Q: What are the two sequences?

A: The target is an archaeal protein containing the ligand-binding domain of an AsnC/Lrp transcription regulator: MEEMGTIRGYTIREGGVGLTALIRIKVSPGAEIGTFAGEVTGWEGVEILYEVSGEADLIALVHVDDTMALRALLDRMWMAAPTEIASTTTELVLEQY

The starting binder is a nanobody: QVQLVESGGGLVQAGGSLRLSCAASGSISSIYMMGWYRQAPGKQRELVAVILSSGGTKYADSVEGRSTISSDNAKNTVYLQLSSLKPEDTAVYYCNAKSRIGWEFSPEDDYWGQGTQVTVSS

The predicted pose of the binder on its target:
């Protein structure tokens, strides 16, 4: 991913604007997820993975090119931890202030 | 609304091979991942292998190098080829399908077959 910070302090992506999403992950009771978390944080498109309190257990902030890439990333998450993940909820980020 | 039917199980000698099949029917367009799990008597069900509709695969360590998962999308069928079978591979093998509608995944979109017995004799 190339940043355009050297040009007026922002990045312009060829071919259009990508997507930013929050992926909320609920983990199965008693599941060990340290290996999954370590793996996911190394994936292209994953900016950060938070462990949180509340309804979800983890939240991933991701940047992908389009909806097909988002689906592929979700599928990859489920394949990486098919017994440890109980559910995911994905929210597209419409605006950042 | 997904039905899964396994076949191909049976009795086989140690060192032998089997090919398990899982045919999916019903509302199959939303399936994004299929796979095989197994459960031996007195043990918990464990992952064997999974395949994404996009073609990616993952294998449990216990069968890596001795198994191949593949799909025939025209027939909506997933196969598990097992080779170099050991008595420890004796289990009921279950087909699993995960589907999604939209961007949410839940346990209600998780479908299982009835299971097929594999018995490996020494």
């Amino acid at each position: 991913m190339e940043e355009m910070g050297t040009i007026r302090g922002y990045t312009i992506r060829e071919g259009g604007v990508g997507l930013t999403a929050l992926i909320r992950i609920k983990v199965s009771p008693g599941a060990e997820i340290g290996t999954f978390a370590g793996e996911v944080t190394g994936w292209e498109g994953v900016e950060i993975l938070y462990e949180v309190s509340g309804e979800a257990d983890l939240i991933a902030l991701v940047h992908v090119d389009d909806t097909m890439a988002l689906r592929a990333l979700l599928d990859r998450m489920w394949m990486a931890a098919p017994t440890e993940i109980a559910s995911t909820t994905t929210e597209l980020v419409l605006e950042q202030y | 609304q997904v039905q899964l039917v396994e076949s191909g199980g049976g009795l086989v000698q140690a060192g032998g091979s089997l090919r398990l099949s899982c045919a999916a029917s019903g509302s199959i367009s939303s399936i994004y991942m299929m796979g095989w799990y197994r459960q031996a008597p007195g043990k918990q069900r464990e992952l064997v292998a999974v395949i994404l509709s996009s073609g990616g695969t993952k294998y449990a360590d216990s069968v890596e190098g001795r198994s191949t998962i593949s799909s025939d999308n025209a027939k909506n069928t997933v196969y598990l080829q097992l080779s170099s079978l050991k008595p420890e591979d004796t289990a009921v093998y279950y087909c699993n399908a995960k589907s999604r509608i939209g961007w949410e995944f839940s346990p209600e979109d998780d479908y299982w077959g009835q299971g097929t017995q594999v018995t490996v004799s020494s």

Numbering runs sequentially along each chain, not by an antibody scheme. All structures and binding effects here are computed, not measured.

Q: Where does the nanobody sit?

A: It covers a helical stretch of the target from Thr67 to Ala80, the following loop, and a strand from Ala86 to Thr90. Each candidate is built on the best design so far, the incumbent, and compared with it.

Q: The binder's Leu52, in CDR2, rests against the target's Asp75 and Met79. Is predicted binding enhanced by p.Leu52Ser?

A: No, greatly diminished. The candidate has no reliable pose, so its contacts are unknown. Serine is probably too small and polar to cover Met79.

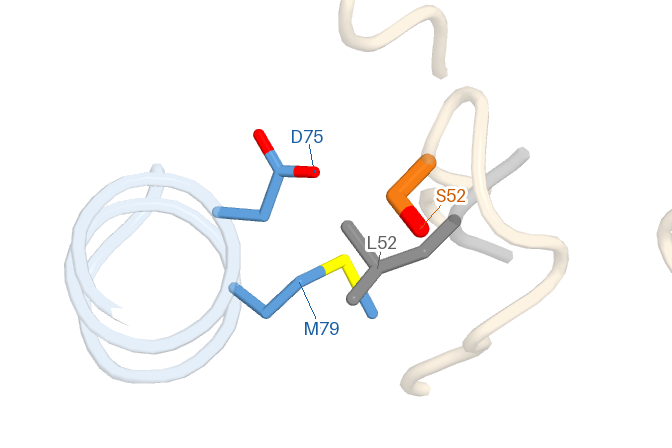
The p.Leu52Ser replacement near Asp75 and Met79, with the old side chain gray, the new one orange and target residues blue. The close-ups each come from a single predicted structure, whose polar contacts are dashed; some don't hold up in repeat predictions, and the text doesn't count them.

Q: Is weaker binding expected with p.Leu52Tyr, which offers those same target residues a ring?

A: Yes, far weaker binding is predicted, and the placement is again uncertain. A long, rigid side chain may not fit against the helix.

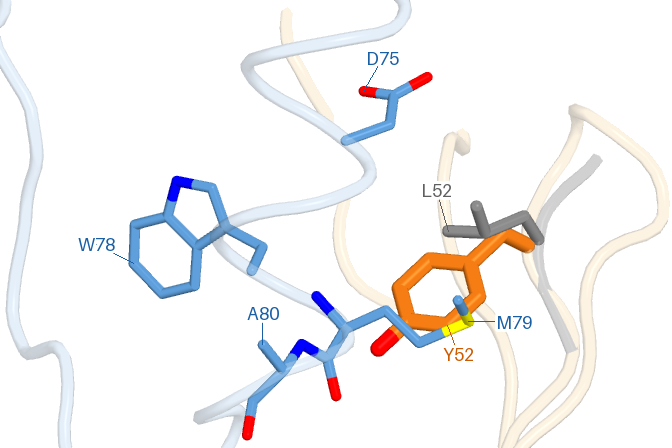
The p.Leu52Tyr variant laid onto the earlier pose, with target Asp75, Trp78, Met79 and Ala80.

Q: The binder's Lys98, in CDR3, only grazes the target's Trp78 and Pro82. Does p.Lys98Tyr leave binding unchanged?

A: No, predicted binding drops sharply, with no dependable pose. Such faint contacts do not explain so large a loss.

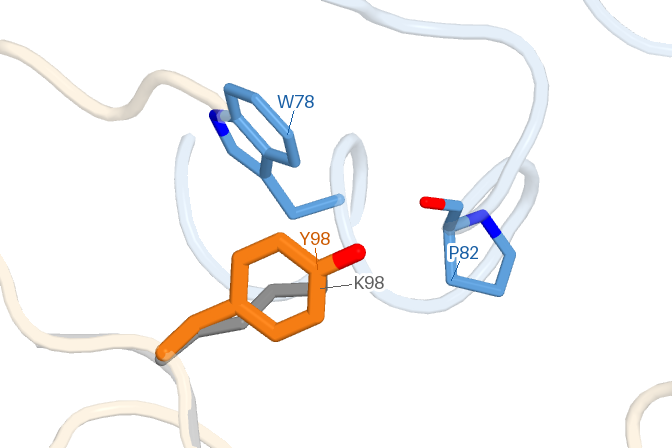
The p.Lys98Tyr variant laid onto the earlier pose, with target Trp78 and Pro82.

Q: Met33, in the binder's CDR1, lies against the target's Trp78 and Met79. Is p.Met33Phe bad news?

A: Yes, predicted binding suffers badly, and the complex cannot be placed with confidence. Methionine can bend around its neighbours, which a stiff ring perhaps cannot.

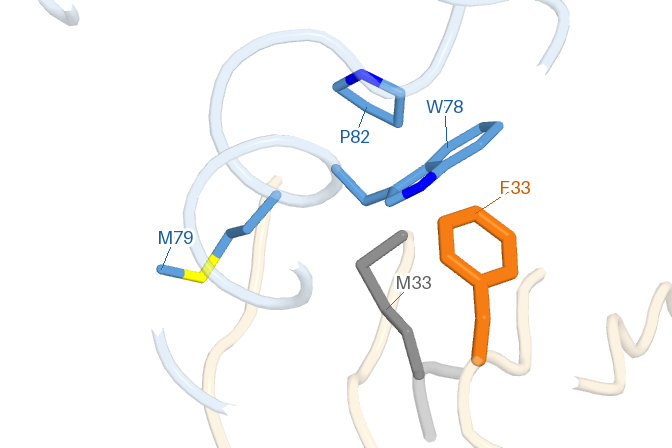
The p.Met33Phe replacement, with target Trp78, Met79 and Pro82.

Q: Is binding enhanced by p.Met33Thr, a smaller partner for Trp78 and Met79?

A: No, it is predicted to be much diminished, again without a trustworthy pose. Threonine probably falls short, so the position seems to need both reach and flexibility.

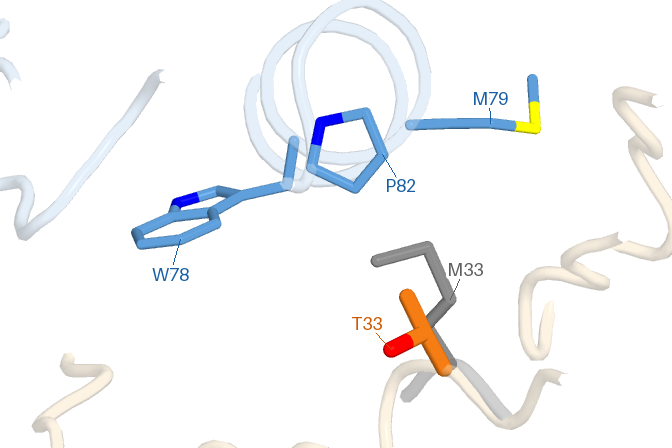
The p.Met33Thr variant laid onto the earlier pose, with target Trp78, Met79 and Pro82.

Q: The binder's Trp103, in CDR3, contacts the target's Thr67, Leu70, Arg71 and Leu74. Is the p.Trp103Gln candidate expected to bind less well than the incumbent?

A: Yes, weaker binding is predicted. Glutamine merely brushes Thr67, Arg71 and Thr90, and the binder's Met33 loses touch with Met79. Leaving the two target leucines uncovered is the likely cost.

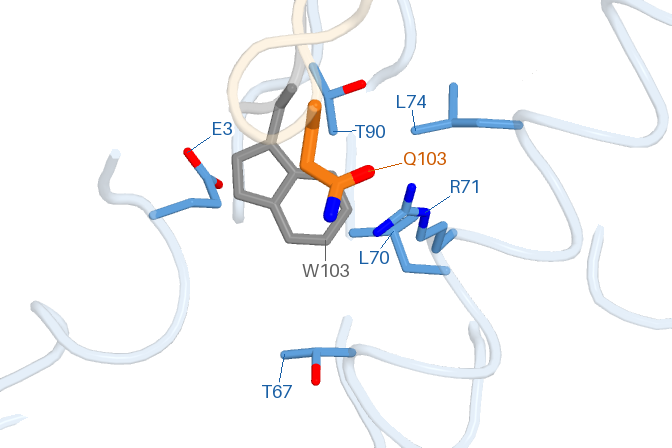
The p.Trp103Gln replacement, with target Thr67, Leu70, Arg71, Leu74 and Thr90.

Q: Back at the binder's Leu52, beside Asp75 and Met79, does p.Leu52Arg leave binding unchanged?

A: No, computed binding falls steeply and no convincing pose emerges. Arginine could in principle pair with Asp75, but its length and charge probably suit the spot beside Met79 poorly.

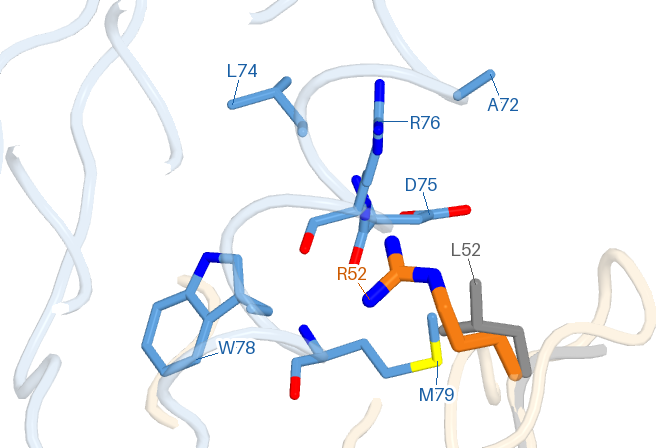
The p.Leu52Arg variant laid onto the earlier pose, with target residues including Asp75, Arg76 and Met79.

Q: Is p.Leu52Gln, facing the same two residues, bad news?

A: Yes, predicted binding suffers, though less severely. Glutamine keeps both contacts and hydrogen-bonds to the Asp75 backbone. Elsewhere on the binder, Val50 meets Met79 and Lys58 bonds to its backbone, while Met33 loses it. A size near leucine's may preserve the pose, with the polar amide a poorer partner for methionine.

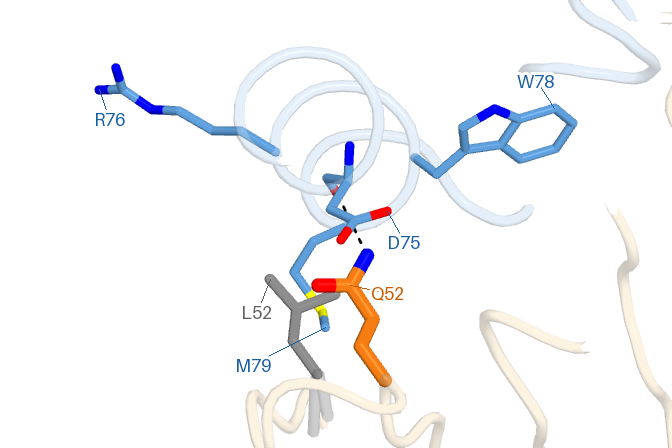
The p.Leu52Gln replacement, with target Asp75, Arg76, Trp78 and Met79.

Q: Is binding enhanced by p.Leu52Thr, which puts a short, branched side chain by Asp75 and Met79?

A: No, the prediction is greatly diminished binding and an unsettled pose. Like serine, threonine seems to lack leucine's nonpolar reach. Leucine stays.

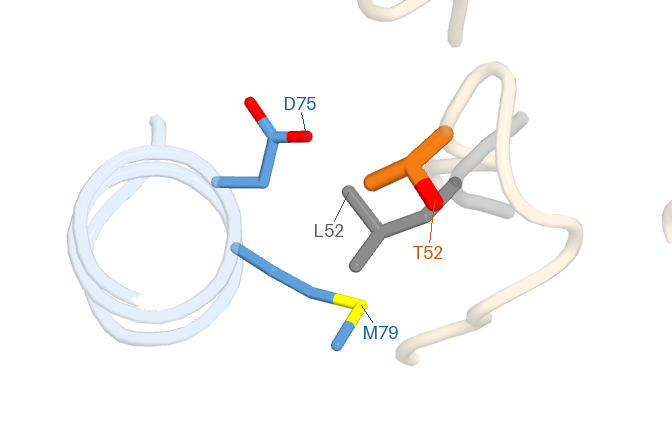
The p.Leu52Thr replacement, with target Asp75 and Met79.

Q: Is weaker binding expected from p.Lys98Val, at the binder position that skims Trp78 and Pro82?

A: Yes, much weaker binding is predicted, with no secure placement. Since tyrosine fares as poorly, lysine may help shape CDR3 or supply a useful charge, but the contacts do not settle this.

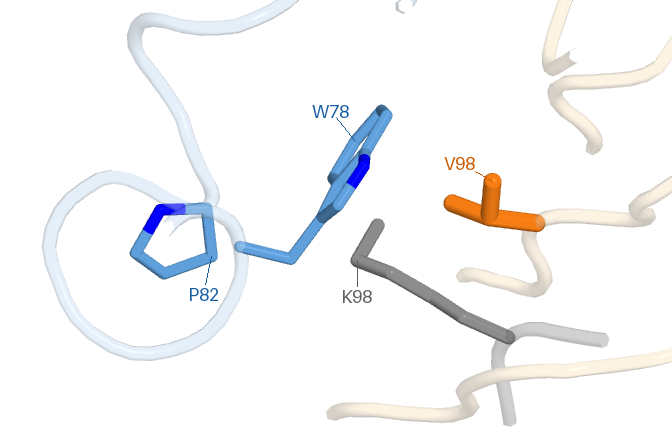
The p.Lys98Val replacement, with target Trp78 and Pro82.

Q: The binder's Lys58, in CDR2, leans on the target's Met79 and hydrogen-bonds to the Ala80 backbone. Does p.Lys58Asp leave binding unchanged?

A: No, modelled binding goes far down and the pose is unreliable. Backbone carbonyls at a helix end welcome a positive donor, whereas aspartate is short, negative and probably repelled.

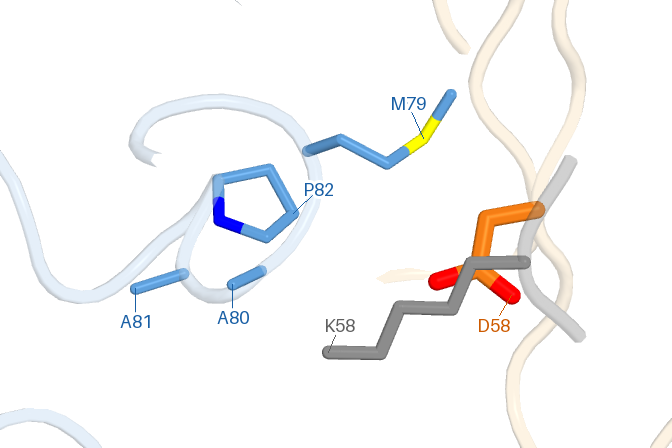
The p.Lys58Asp replacement, with target Met79, Ala80, Ala81 and Pro82.

Q: Tyr32, in the binder's CDR1, sits against the target's Trp78. Is p.Tyr32Phe bad news?

A: No, good news: predicted binding rises, and this candidate becomes the incumbent. The ring still meets Trp78, so the hydroxyl appears dispensable. The binder's Lys58 gains a bond to the Met79 backbone and Met33 loses its Met79 contact. Both shifts also occur with p.Leu52Gln, so they do not explain the gain by themselves.

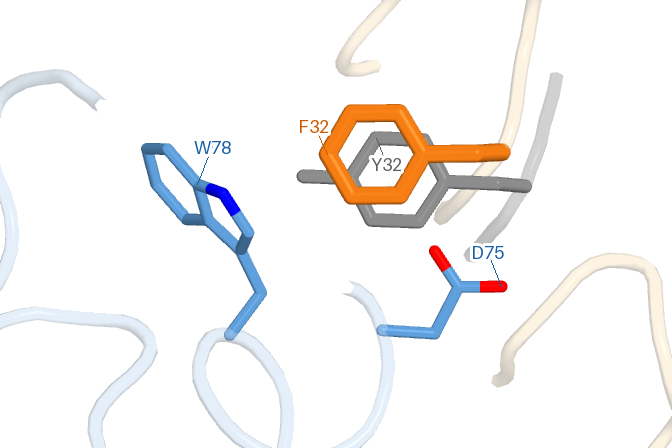
The p.Tyr32Phe replacement, with target Asp75 and Trp78.

Q: In this incumbent, Glu104 of CDR3 makes only glancing contact with the target's Thr90. Is binding enhanced by p.Glu104Asp?

A: Yes, enhanced in the prediction, and the replacement is carried forward. Aspartate lies against Thr89 and hydrogen-bonds to the Thr90 backbone, while the binder's Lys58 picks up Pro82. The shorter side chain probably holds the same charge at a better distance from the strand.

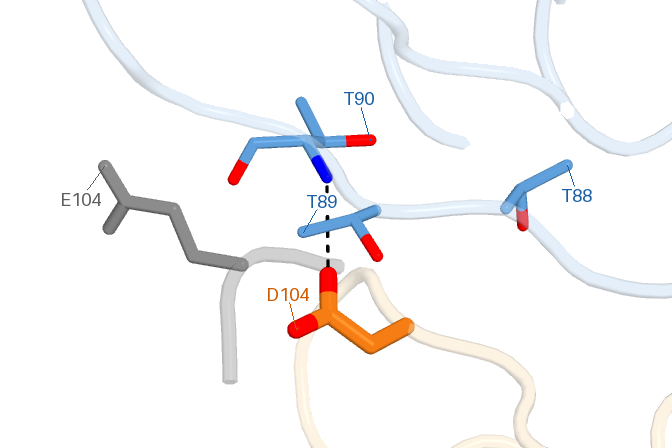
The p.Glu104Asp replacement, with the old binder laid onto the new pose and target Thr88, Thr89 and Thr90.

Q: The binder's Arg100, in CDR3, forms a salt bridge with the target's Asp75. Is the p.Arg100Trp candidate expected to bind less well than the incumbent?

A: No; better binding is predicted, and this is the new incumbent. Tryptophan spreads across the target's Arg71, Leu74 and Trp78, and the backbone of the binder's Gly102 gains a hydrogen bond to Arg71. That broad contact seems to outweigh the salt bridge. Removing a positive charge, which lies near Arg71 in the starting model, may also help.

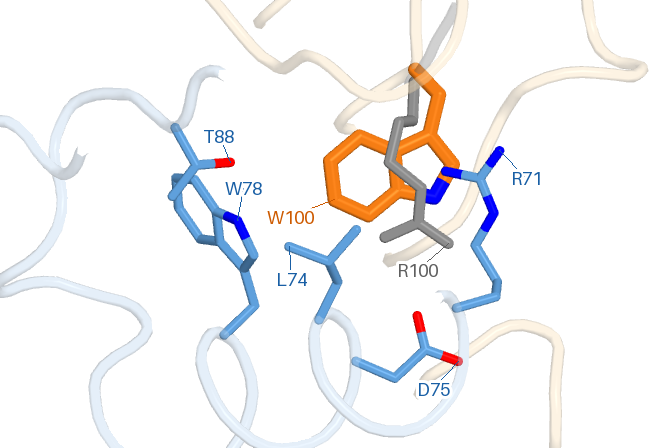
The p.Arg100Trp replacement, with target Arg71, Leu74, Asp75, Trp78 and Thr88.

Q: The binder's Trp103 now touches Thr67, Leu70, Arg71, Leu74 and Thr90, with a backbone hydrogen bond to Thr90. Does p.Trp103Phe leave binding unchanged?

A: Yes, essentially unchanged as predicted, so the incumbent keeps tryptophan. Phenylalanine preserves all those contacts. Set beside the glutamine result, this suggests that a sizeable nonpolar ring matters more than the indole itself.

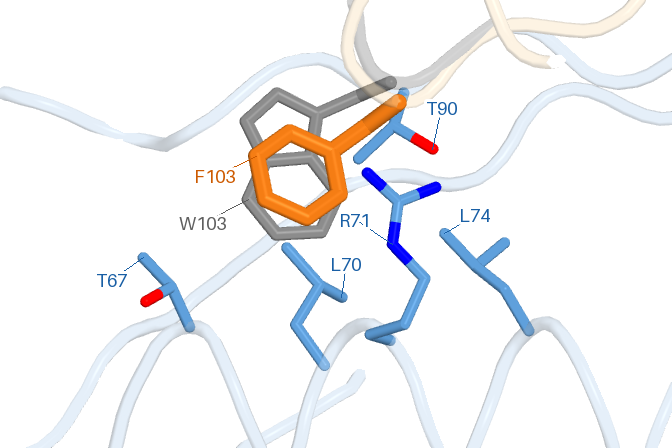
The p.Trp103Phe replacement, with target Thr67, Leu70, Arg71, Leu74 and Thr90.

Q: The binder's Phe32 rests on the target's Trp78. Is p.Phe32Met bad news?

A: Yes, predicted binding suffers heavily. Methionine still reaches Trp78, but the bond from the binder's Gly102 to Arg71 disappears. A flat ring here may brace CDR3 as well as meet the target, though the contacts only partly account for such a drop.

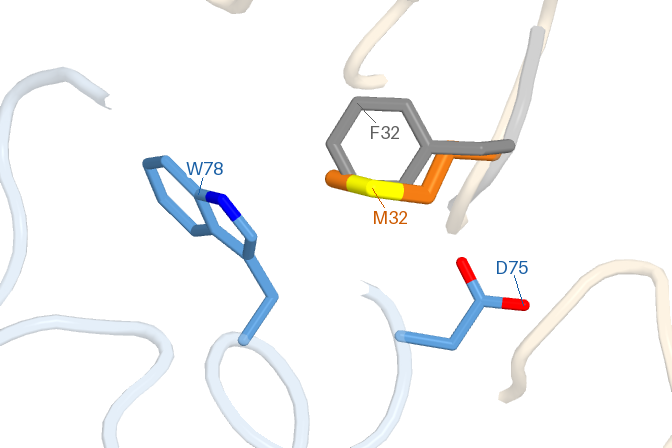
The p.Phe32Met replacement, with target Asp75 and Trp78.

Q: Which design comes out best overall?

A: The one combining p.Tyr32Phe, p.Glu104Asp and p.Arg100Trp. It is predicted to bind far better than the start, with a confidently modelled interface.

Its sequence is: QVQLVESGGGLVQAGGSLRLSCAASGSISSIFMMGWYRQAPGKQRELVAVILSSGGTKYADSVEGRSTISSDNAKNTVYLQLSSLKPEDTAVYYCNAKSWIGWDFSPEDDYWGQGTQVTVSS

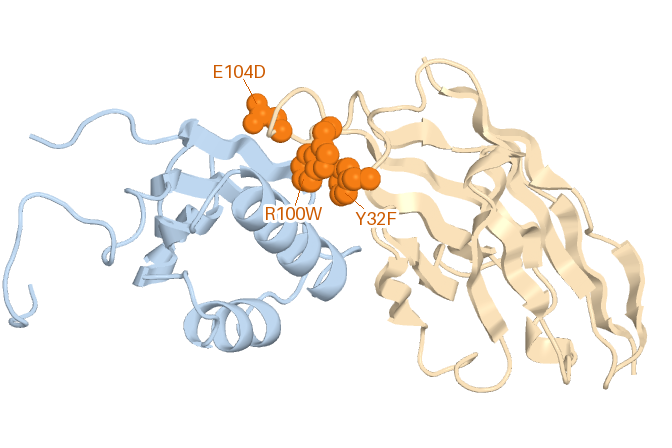
The whole final complex, with the target pale blue, the binder pale orange and side chains that differ from the start as orange spheres.

Q: What does this target want from a binder?

A: The predictions favor nonpolar cover for its helix. The target's Trp78 is the hub, surrounded by the binder's Phe32, Met33, Lys98, Trp100 and Phe105. On the binder, position 32 does best with phenylalanine, 100 with tryptophan over arginine, and 103 with either tryptophan or phenylalanine. Position 33 favors flexible methionine, and 52 the size and greasiness of leucine against the target's Met79.

The favored polar contacts largely involve the target's backbone: Lys58 bonds to Met79 and Ala80, the short Asp104 to Thr90, and the main chain of Phe105 to Thr88.

The predictions argue against smaller, bulkier or polar substitutes at 52, a ring or a short side chain at 33, methionine at 32, glutamine at 103 and an acid at 58. They also favor keeping Lys98, whose light contact in the starting model understates the cost of replacing it.